An arginine on a strand, with a second arginine and a row of hydrophobic side chains nearby, marks this site on a nonstructural protein from an unclassified Microviridae phage. The binder was a nanobody, numbered here sequentially along its chain. Every binding verdict below comes from scoring the interfaces of predicted structures, so neither structures nor outcomes were measured.

Target: MKHVVCAVRDSAMGAYMRPFFVPSTGMAVRSFSDEVNRKGEDNAIASHPEDYEIWHVADFDDVSGAFVSPDVGCVRLARAKDLVKEAL

Starting nanobody: QVQLVETGGGLVQPGGSLRLSCTASGFTVYLNVMTWYRQAPGKQRELVAVIDAREGSTNYTDSVRGRFTISRDNTKNMVYLQMNSLKPEDTAVYYCNVYLGDSWGQGTQVTVSS

Predicted starting complex, target first:
């Protein structure tokens, strides 16, 4: 079985934050969108959406134990600035 | 119901060019990461090109970088693959899809031979 591995990228630093497993890339985008729009405390992503992106970086094969990158390299799924919801 | 219809394939000589088209329905191309895959006989389907949702940044496998260009027309809900400097190893059935999507069209055959 292959497990989706995603990471948030900080484009101001040019680096990926600690990767995480997620059931699907769609779930990664949904969770990231929720974090972008979460009000309150220390939330760098919500504060600087121009600097953060959600990426698919690998799949983990639980039979072989291998992490395998997408053939094109890491794939950007969304930018935080495109997921900010406007107040109505 | 997601539908993808690929067209524009054909027989071409090495060094030639083709432009593939993908008509998408059931979802909005602009809001999705769109891809082209190919499958040669006896091989697994492989990703060759990707275009990001909204911004439209592109990326490619090393085997096609500099020769293939993915693009889209958001008003027609279409995705394209411009293939230049074609080689015999580019011979395959080409498919468009949403990134990691599980609904597939029939594909379009590209054959590069003398």
């Amino acid at each position: 079985m292959k497990h989706v591995v995603c990471a948030v990228r900080d484009s101001a630093m040019g680096a990926y934050m600690r990767p995480f497993f997620v059931p699907s890339t769609g779930m990664a985008v949904r969770s990231f969108s929720d974090e972008v729009n979460r009000k309150g405390e220390d939330n760098a992503i919500a504060s600087h959406p121009e600097d953060y992106e959600i990426w698919h970086v690998a799949d983990f094969d639980d039979v072989s134990g291998a992490f395998v990158s997408p053939d094109v390299g890491c794939v950007r799924l969304a930018r935080a600035k495109d997921l900010v919801k406007e107040a109505l | 119901q997601v539908q993808l219809v690929e067209t524009g394939g054909g027989l071409v000589q090495p060094g030639g060019s083709l432009r593939l088209s993908c008509t998408a329905s059931g979802f909005t191309v602009y809001l999705n990461v769109m891809t082209w895959y190919r499958q040669a006989p006896g091989k697994q389907r492989e990703l060759v090109a990707v275009i990001d949702a909204r911004e439209g940044s592109t990326n490619y496998t090393d085997s096609v970088r500099g020769r293939f260009t993915i693009s889209r027309d958001n008003t027609k809900n279409m995705v394209y693959l411009q293939m230049n400097s074609l080689k015999p190893e580019d011979t395959a059935v080409y498919y468009c899809n949403v990134y990691l999507g599980d609904s597939w069209g029939q594909g379009t055959q590209v054959t590069v031979s003398s």

Substitutions always refer to the nanobody, and each variant was compared with the parent sequence, meaning the best design up to that point.

The first variant was N59Q/Y99F. N59 in CDR2 hydrogen-bonded to the backbone of target V72, while Y99 in CDR3 hydrogen-bonded to target H56 and lay against H56, V75 and L77. What the pair did to predicted binding was reduce it sharply, leaving no reliable pose. Phenylalanine lacks the hydroxyl and glutamine lengthens the amide's reach, so either hydrogen bond may have suffered.

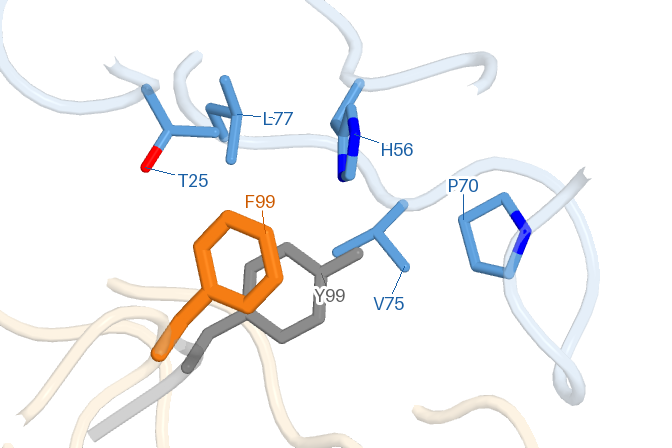
Y99F on the parent's pose near target H56, V75 and L77, with the old side chain gray, the new one orange and target residues blue. Only one of the repeated predictions is pictured each time, with dashes for its possible hydrogen bonds; a bond that most other predictions lack is treated as absent in the text.

A53V/E55D changed CDR2, where A53 grazed target L77 and E55 formed salt bridges with target R76 and R79. Scored against the target, it showed a large loss in predicted affinity and could not be placed with confidence. Crowding by valine or the shorter reach of aspartate could have been responsible.

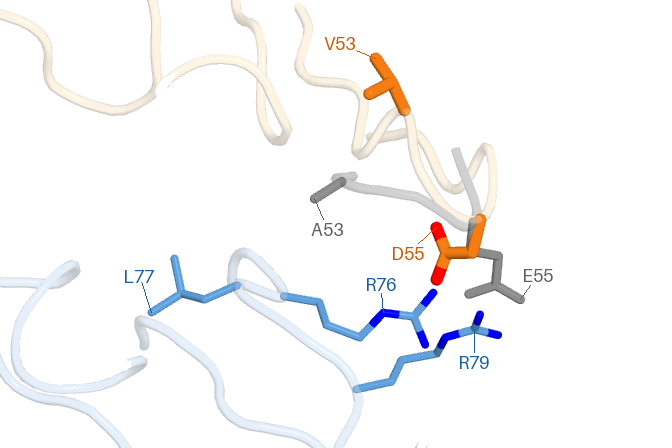
A53V/E55D on the parent's pose, beside target R76, L77 and R79.

D52K/Y99N replaced the CDR2 aspartate paired with target R76 and the tyrosine against target H56, V75 and L77. Of the two designs, the better predicted binder was the parent sequence, by far. No dependable pose emerged, plausibly because lysine would repel the arginine and asparagine could not cover the tyrosine's hydrophobic footprint.

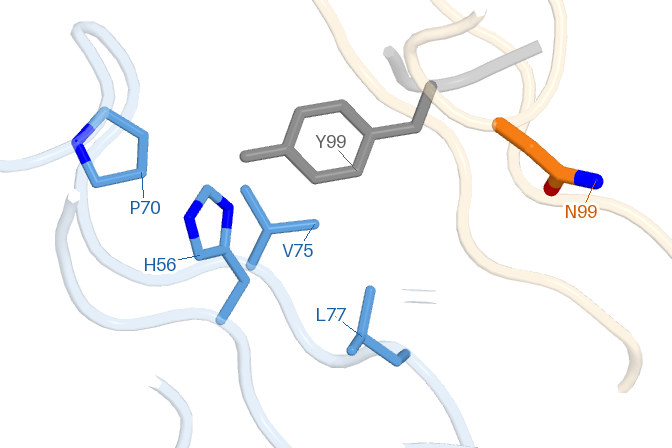
Y99N on the parent's pose, near target H56, V75 and L77.

E55D alone shortened the acid that bridged target R76 and R79. Its modelled binding underperformed the parent sequence. Both salt bridges survived, so the contacts did not explain the loss, though their geometry may have been poorer. The drop was milder than with A53V/E55D, suggesting that valine had added harm of its own.

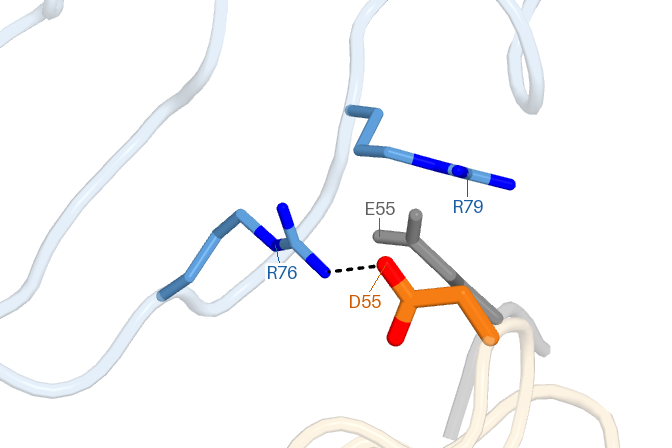
E55D with target R76 and R79.

L100Q altered a CDR3 leucine that only brushed target T25 and H56. It was expected to improve binding, and became the parent sequence. Q100 settled against T25, whose small, polar side chain probably suited an amide better than a branched hydrocarbon.

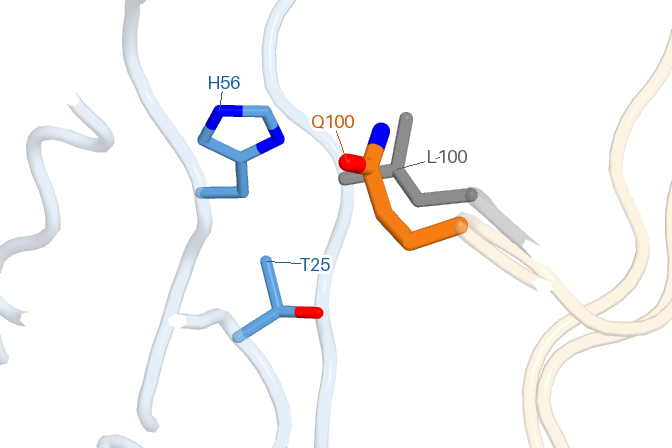
L100Q with target T25 and H56.

V33I/Y99L combined a change in CDR1, where V33 rested on target L77, with replacement of the tyrosine bonded to target H56. Its predicted effect was to cut binding severely, and the pose became uncertain. Leucine is hydrophobic but offers neither a flat ring nor a hydrogen bond, making it the likelier culprit.

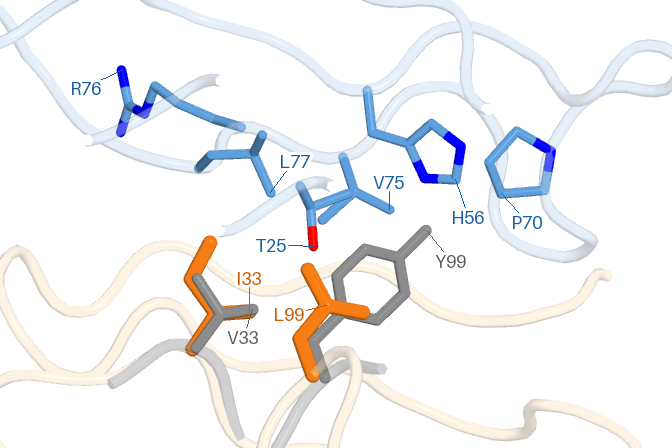
V33I/Y99L on the parent's pose, near target H56, V75 and L77.

Y99K changed only that tyrosine, with its contacts to target H56, V75 and L77. The computed result was a large loss in affinity, with no trustworthy pose. This isolated position 99: a flexible, charged chain apparently could not stand in for an aromatic ring on a largely hydrophobic patch.

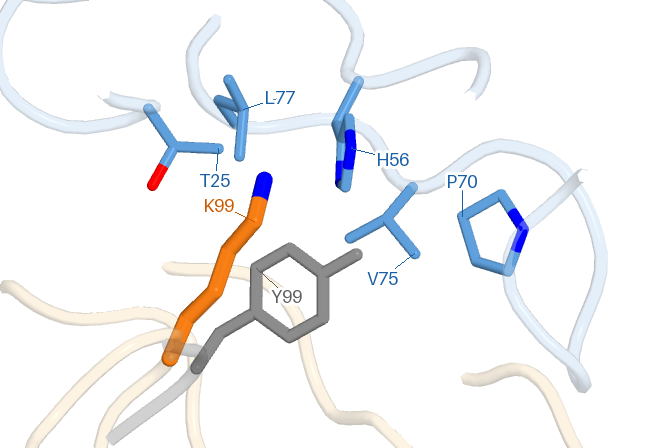
Y99K on the parent's pose, near target H56, V75 and L77.

R54S/N59Q altered CDR2, where R54 leaned on target D82 and N59 bonded to the backbone of target V72. Of the two designs, the parent sequence was predicted to bind better. The nanobody shifted, with S54 touching target D82 and L83 and Q59 bonding to the backbone of target R76. Binder E55 lost its bridge to R76, and binder D52 approached the like-charged D82. That rearrangement probably cost more than it gained, though neither substitution could be singled out.

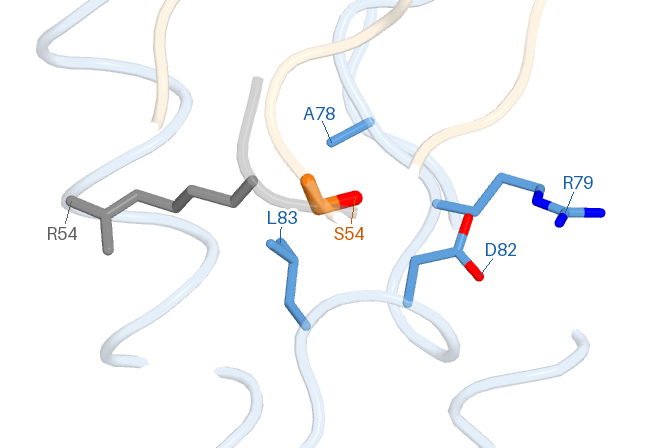
R54S near target D82 and L83, with the old binder laid onto the new pose.

D52S/N59D replaced the residues that paired with target R76 and bonded to the backbone of target V72. Its predicted binding fell far short of the parent sequence, and no convincing pose was found. Serine gives up the charge, and aspartate cannot donate a hydrogen bond as asparagine can, so both contacts may have been lost.

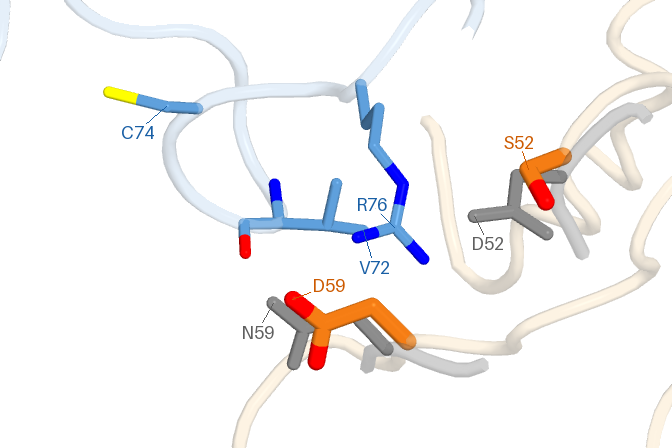
D52S/N59D with target V72, C74 and R76.

V33I alone enlarged the valine resting on target L77. It was expected to leave binding about as it was, and was not kept. I33 touched target V75 as well as L77, so the extra carbon seemed to be tolerated, which pointed to Y99L as the trouble in the earlier pair.

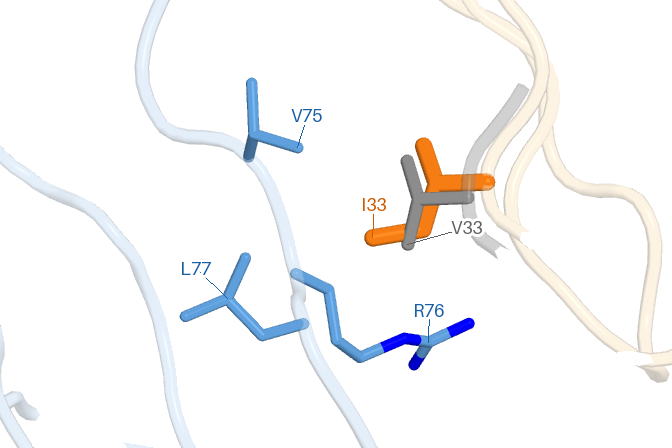
V33I with target V75, R76 and L77.

S57D put an acid in place of the CDR2 serine hydrogen-bonded to target R76. It did essentially nothing to predicted binding, and the parent sequence stayed. D57 bridged target R76 and R79, but binder E55 traded R76 for target K81, so the charge pairing may have been largely redistributed.

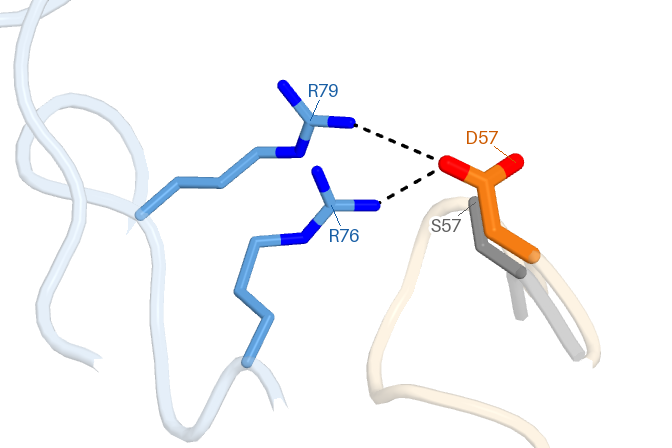
S57D with target R76 and R79.

D52E/S57D changed the aspartate salt-bridged to target R76 and the serine hydrogen-bonded to it. Scored against the target, it gave a gain in predicted affinity and became the parent sequence. E52 kept the bridge and also lay against R76, D57 bridged R76 and R79, and binder E55 again moved from R76 to K81. Binder R54 also formed a salt bridge with target D82. Since S57D alone had been neutral, glutamate's longer reach probably made the difference, though it may have needed D57 alongside.

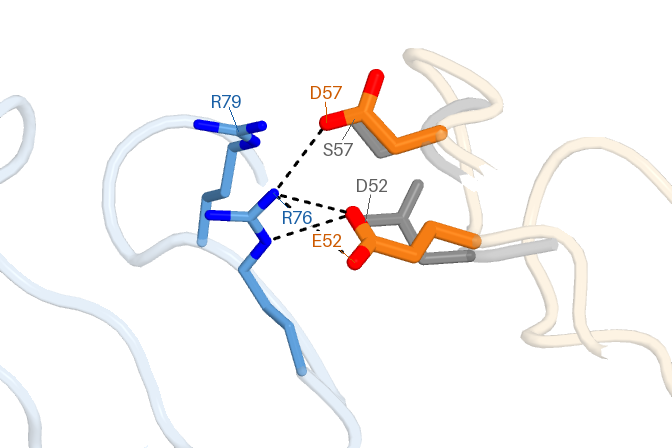
D52E/S57D with target R76 and R79.

Y30R/G101D changed a CDR1 and a CDR3 residue, neither in steady contact with the target. Between this variant and the parent sequence, neither was clearly the better predicted binder, so both substitutions were dropped. The new side chains also stayed clear of the target, which probably explained the tie.

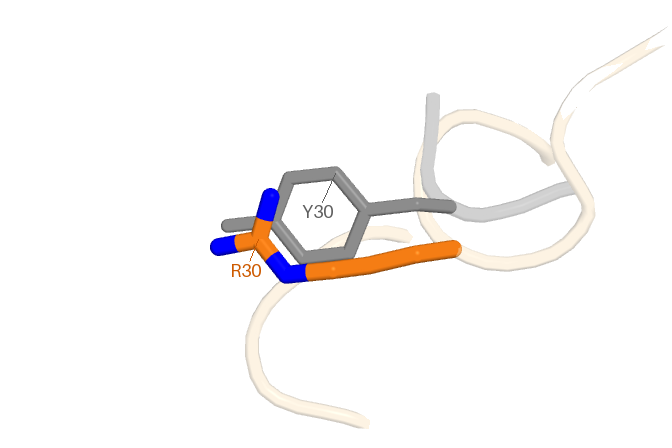
Y30R, with no target residue close enough to be drawn.

V33I/G101D paired the change at the valine on target L77 with the one at the glycine that had no steady partner. Its modelled binding outperformed the parent sequence, and both substitutions were carried forward. I33 stayed on L77 and D101 still made no lasting contact. Framework L47 gained a backbone hydrogen bond to target D71, while binder R54 lost its salt bridge to target D82. Each substitution had appeared in a neutral variant, and the contacts did not clearly explain the gain.

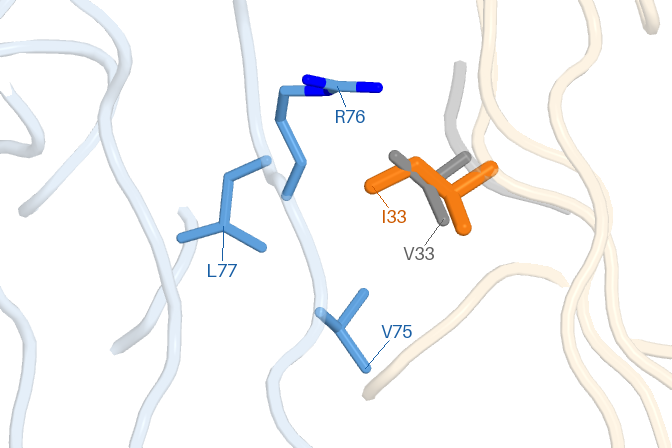
V33I with target V75, R76 and L77.

I33L/Y99F replaced the isoleucine on target L77 and the tyrosine bonded to target H56. It was expected to weaken binding greatly, and yielded no credible pose. Both variants carrying Y99F had fared this way, hinting that the hydroxyl mattered, although it was never removed alone and leucine's different branching may have contributed.

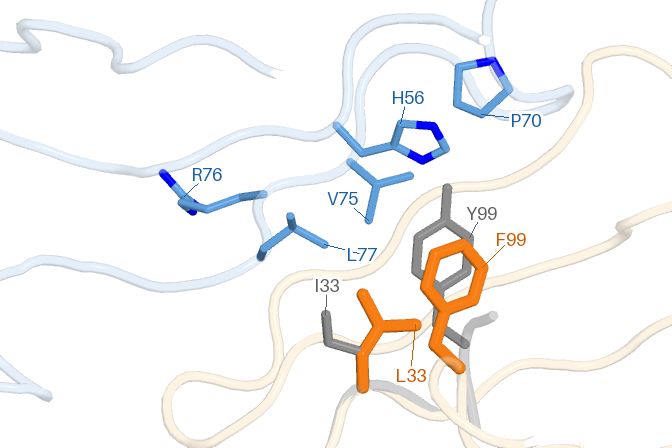
I33L/Y99F on the parent's pose, near target H56, V75 and L77.

R54F/Q100L changed the arginine against target D82 and the glutamine against target T25. What it did to predicted binding was lower it steeply. F54 and L100 touched those same partners, but both now put hydrocarbon against polar groups. The reversal at 100 fitted the earlier benefit of L100Q, and losing the positive charge beside D82 may have added to the cost.

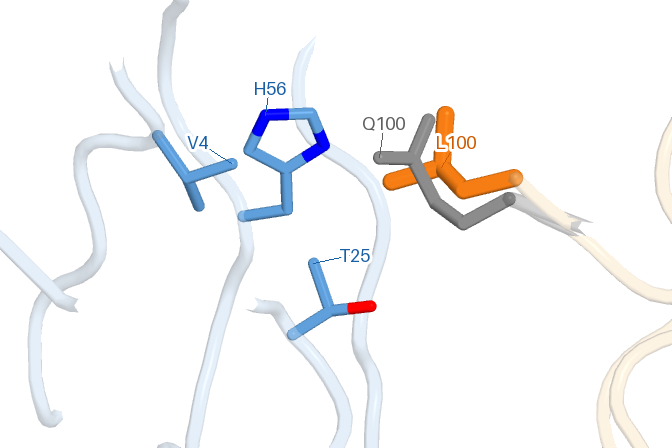
Q100L with target V4, T25 and H56.

I33V/D57F shrank the isoleucine on target L77 and replaced the aspartate bridging target R76 and R79. The computed outcome was a large loss in affinity. V33 still touched L77, but F57 only skimmed the arginines, and binder L47 lost its backbone bond to target D71. With valine tolerated at 33 earlier, the uncharged ring at 57 was the likelier cause.

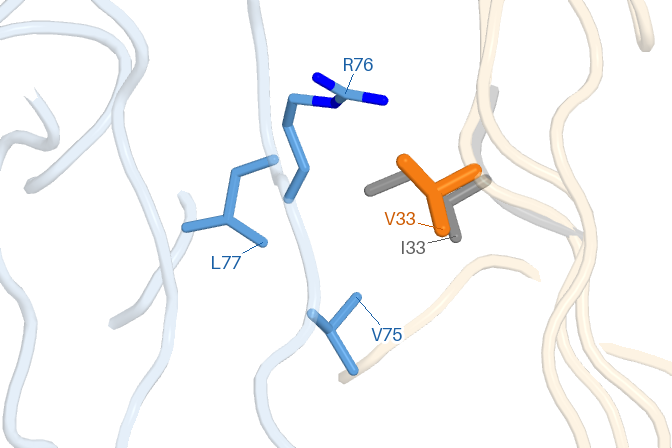
I33V with target V75, R76 and L77.

The best design overall was V33I/D52E/S57D/L100Q/G101D, which had a confidently modelled interface and was predicted to bind far better than the starting nanobody.

Final nanobody: QVQLVETGGGLVQPGGSLRLSCTASGFTVYLNIMTWYRQAPGKQRELVAVIEAREGDTNYTDSVRGRFTISRDNTKNMVYLQMNSLKPEDTAVYYCNVYQDDSWGQGTQVTVSS

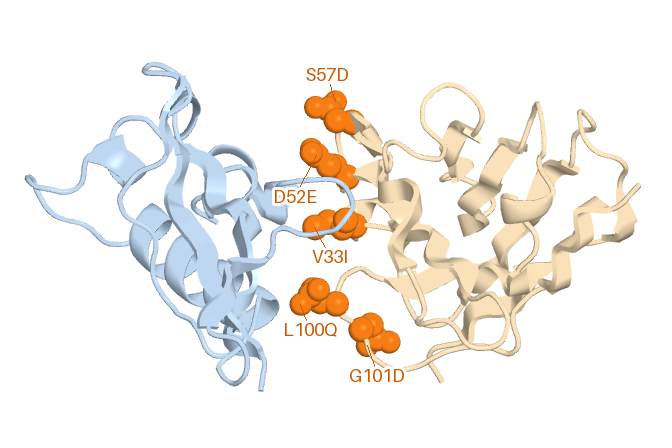
The final complex, with the target pale blue, the nanobody pale orange and side chains that differ from the start as orange spheres.

For this target, the predictions favor an acidic CDR2 facing the target's R76, R79 and K81, with glutamate at binder positions 52 and 55 and aspartate at 57. They favor tyrosine at 99, lying on target V75 and L77 and hydrogen-bonding to H56, since every variant that replaced it lost a reliable pose. Around that core, they favor isoleucine or valine at 33 against target L77, glutamine at 100 against target T25, arginine at 54 beside target D82, and asparagine at 59 for the backbone of target V72, which binder L47, V50 and T61 also cover. They argue against shortening E55 and, from combined substitutions only, against enlarging A53, removing the acid at 52, changing N59 or placing phenylalanine at 54 or 57.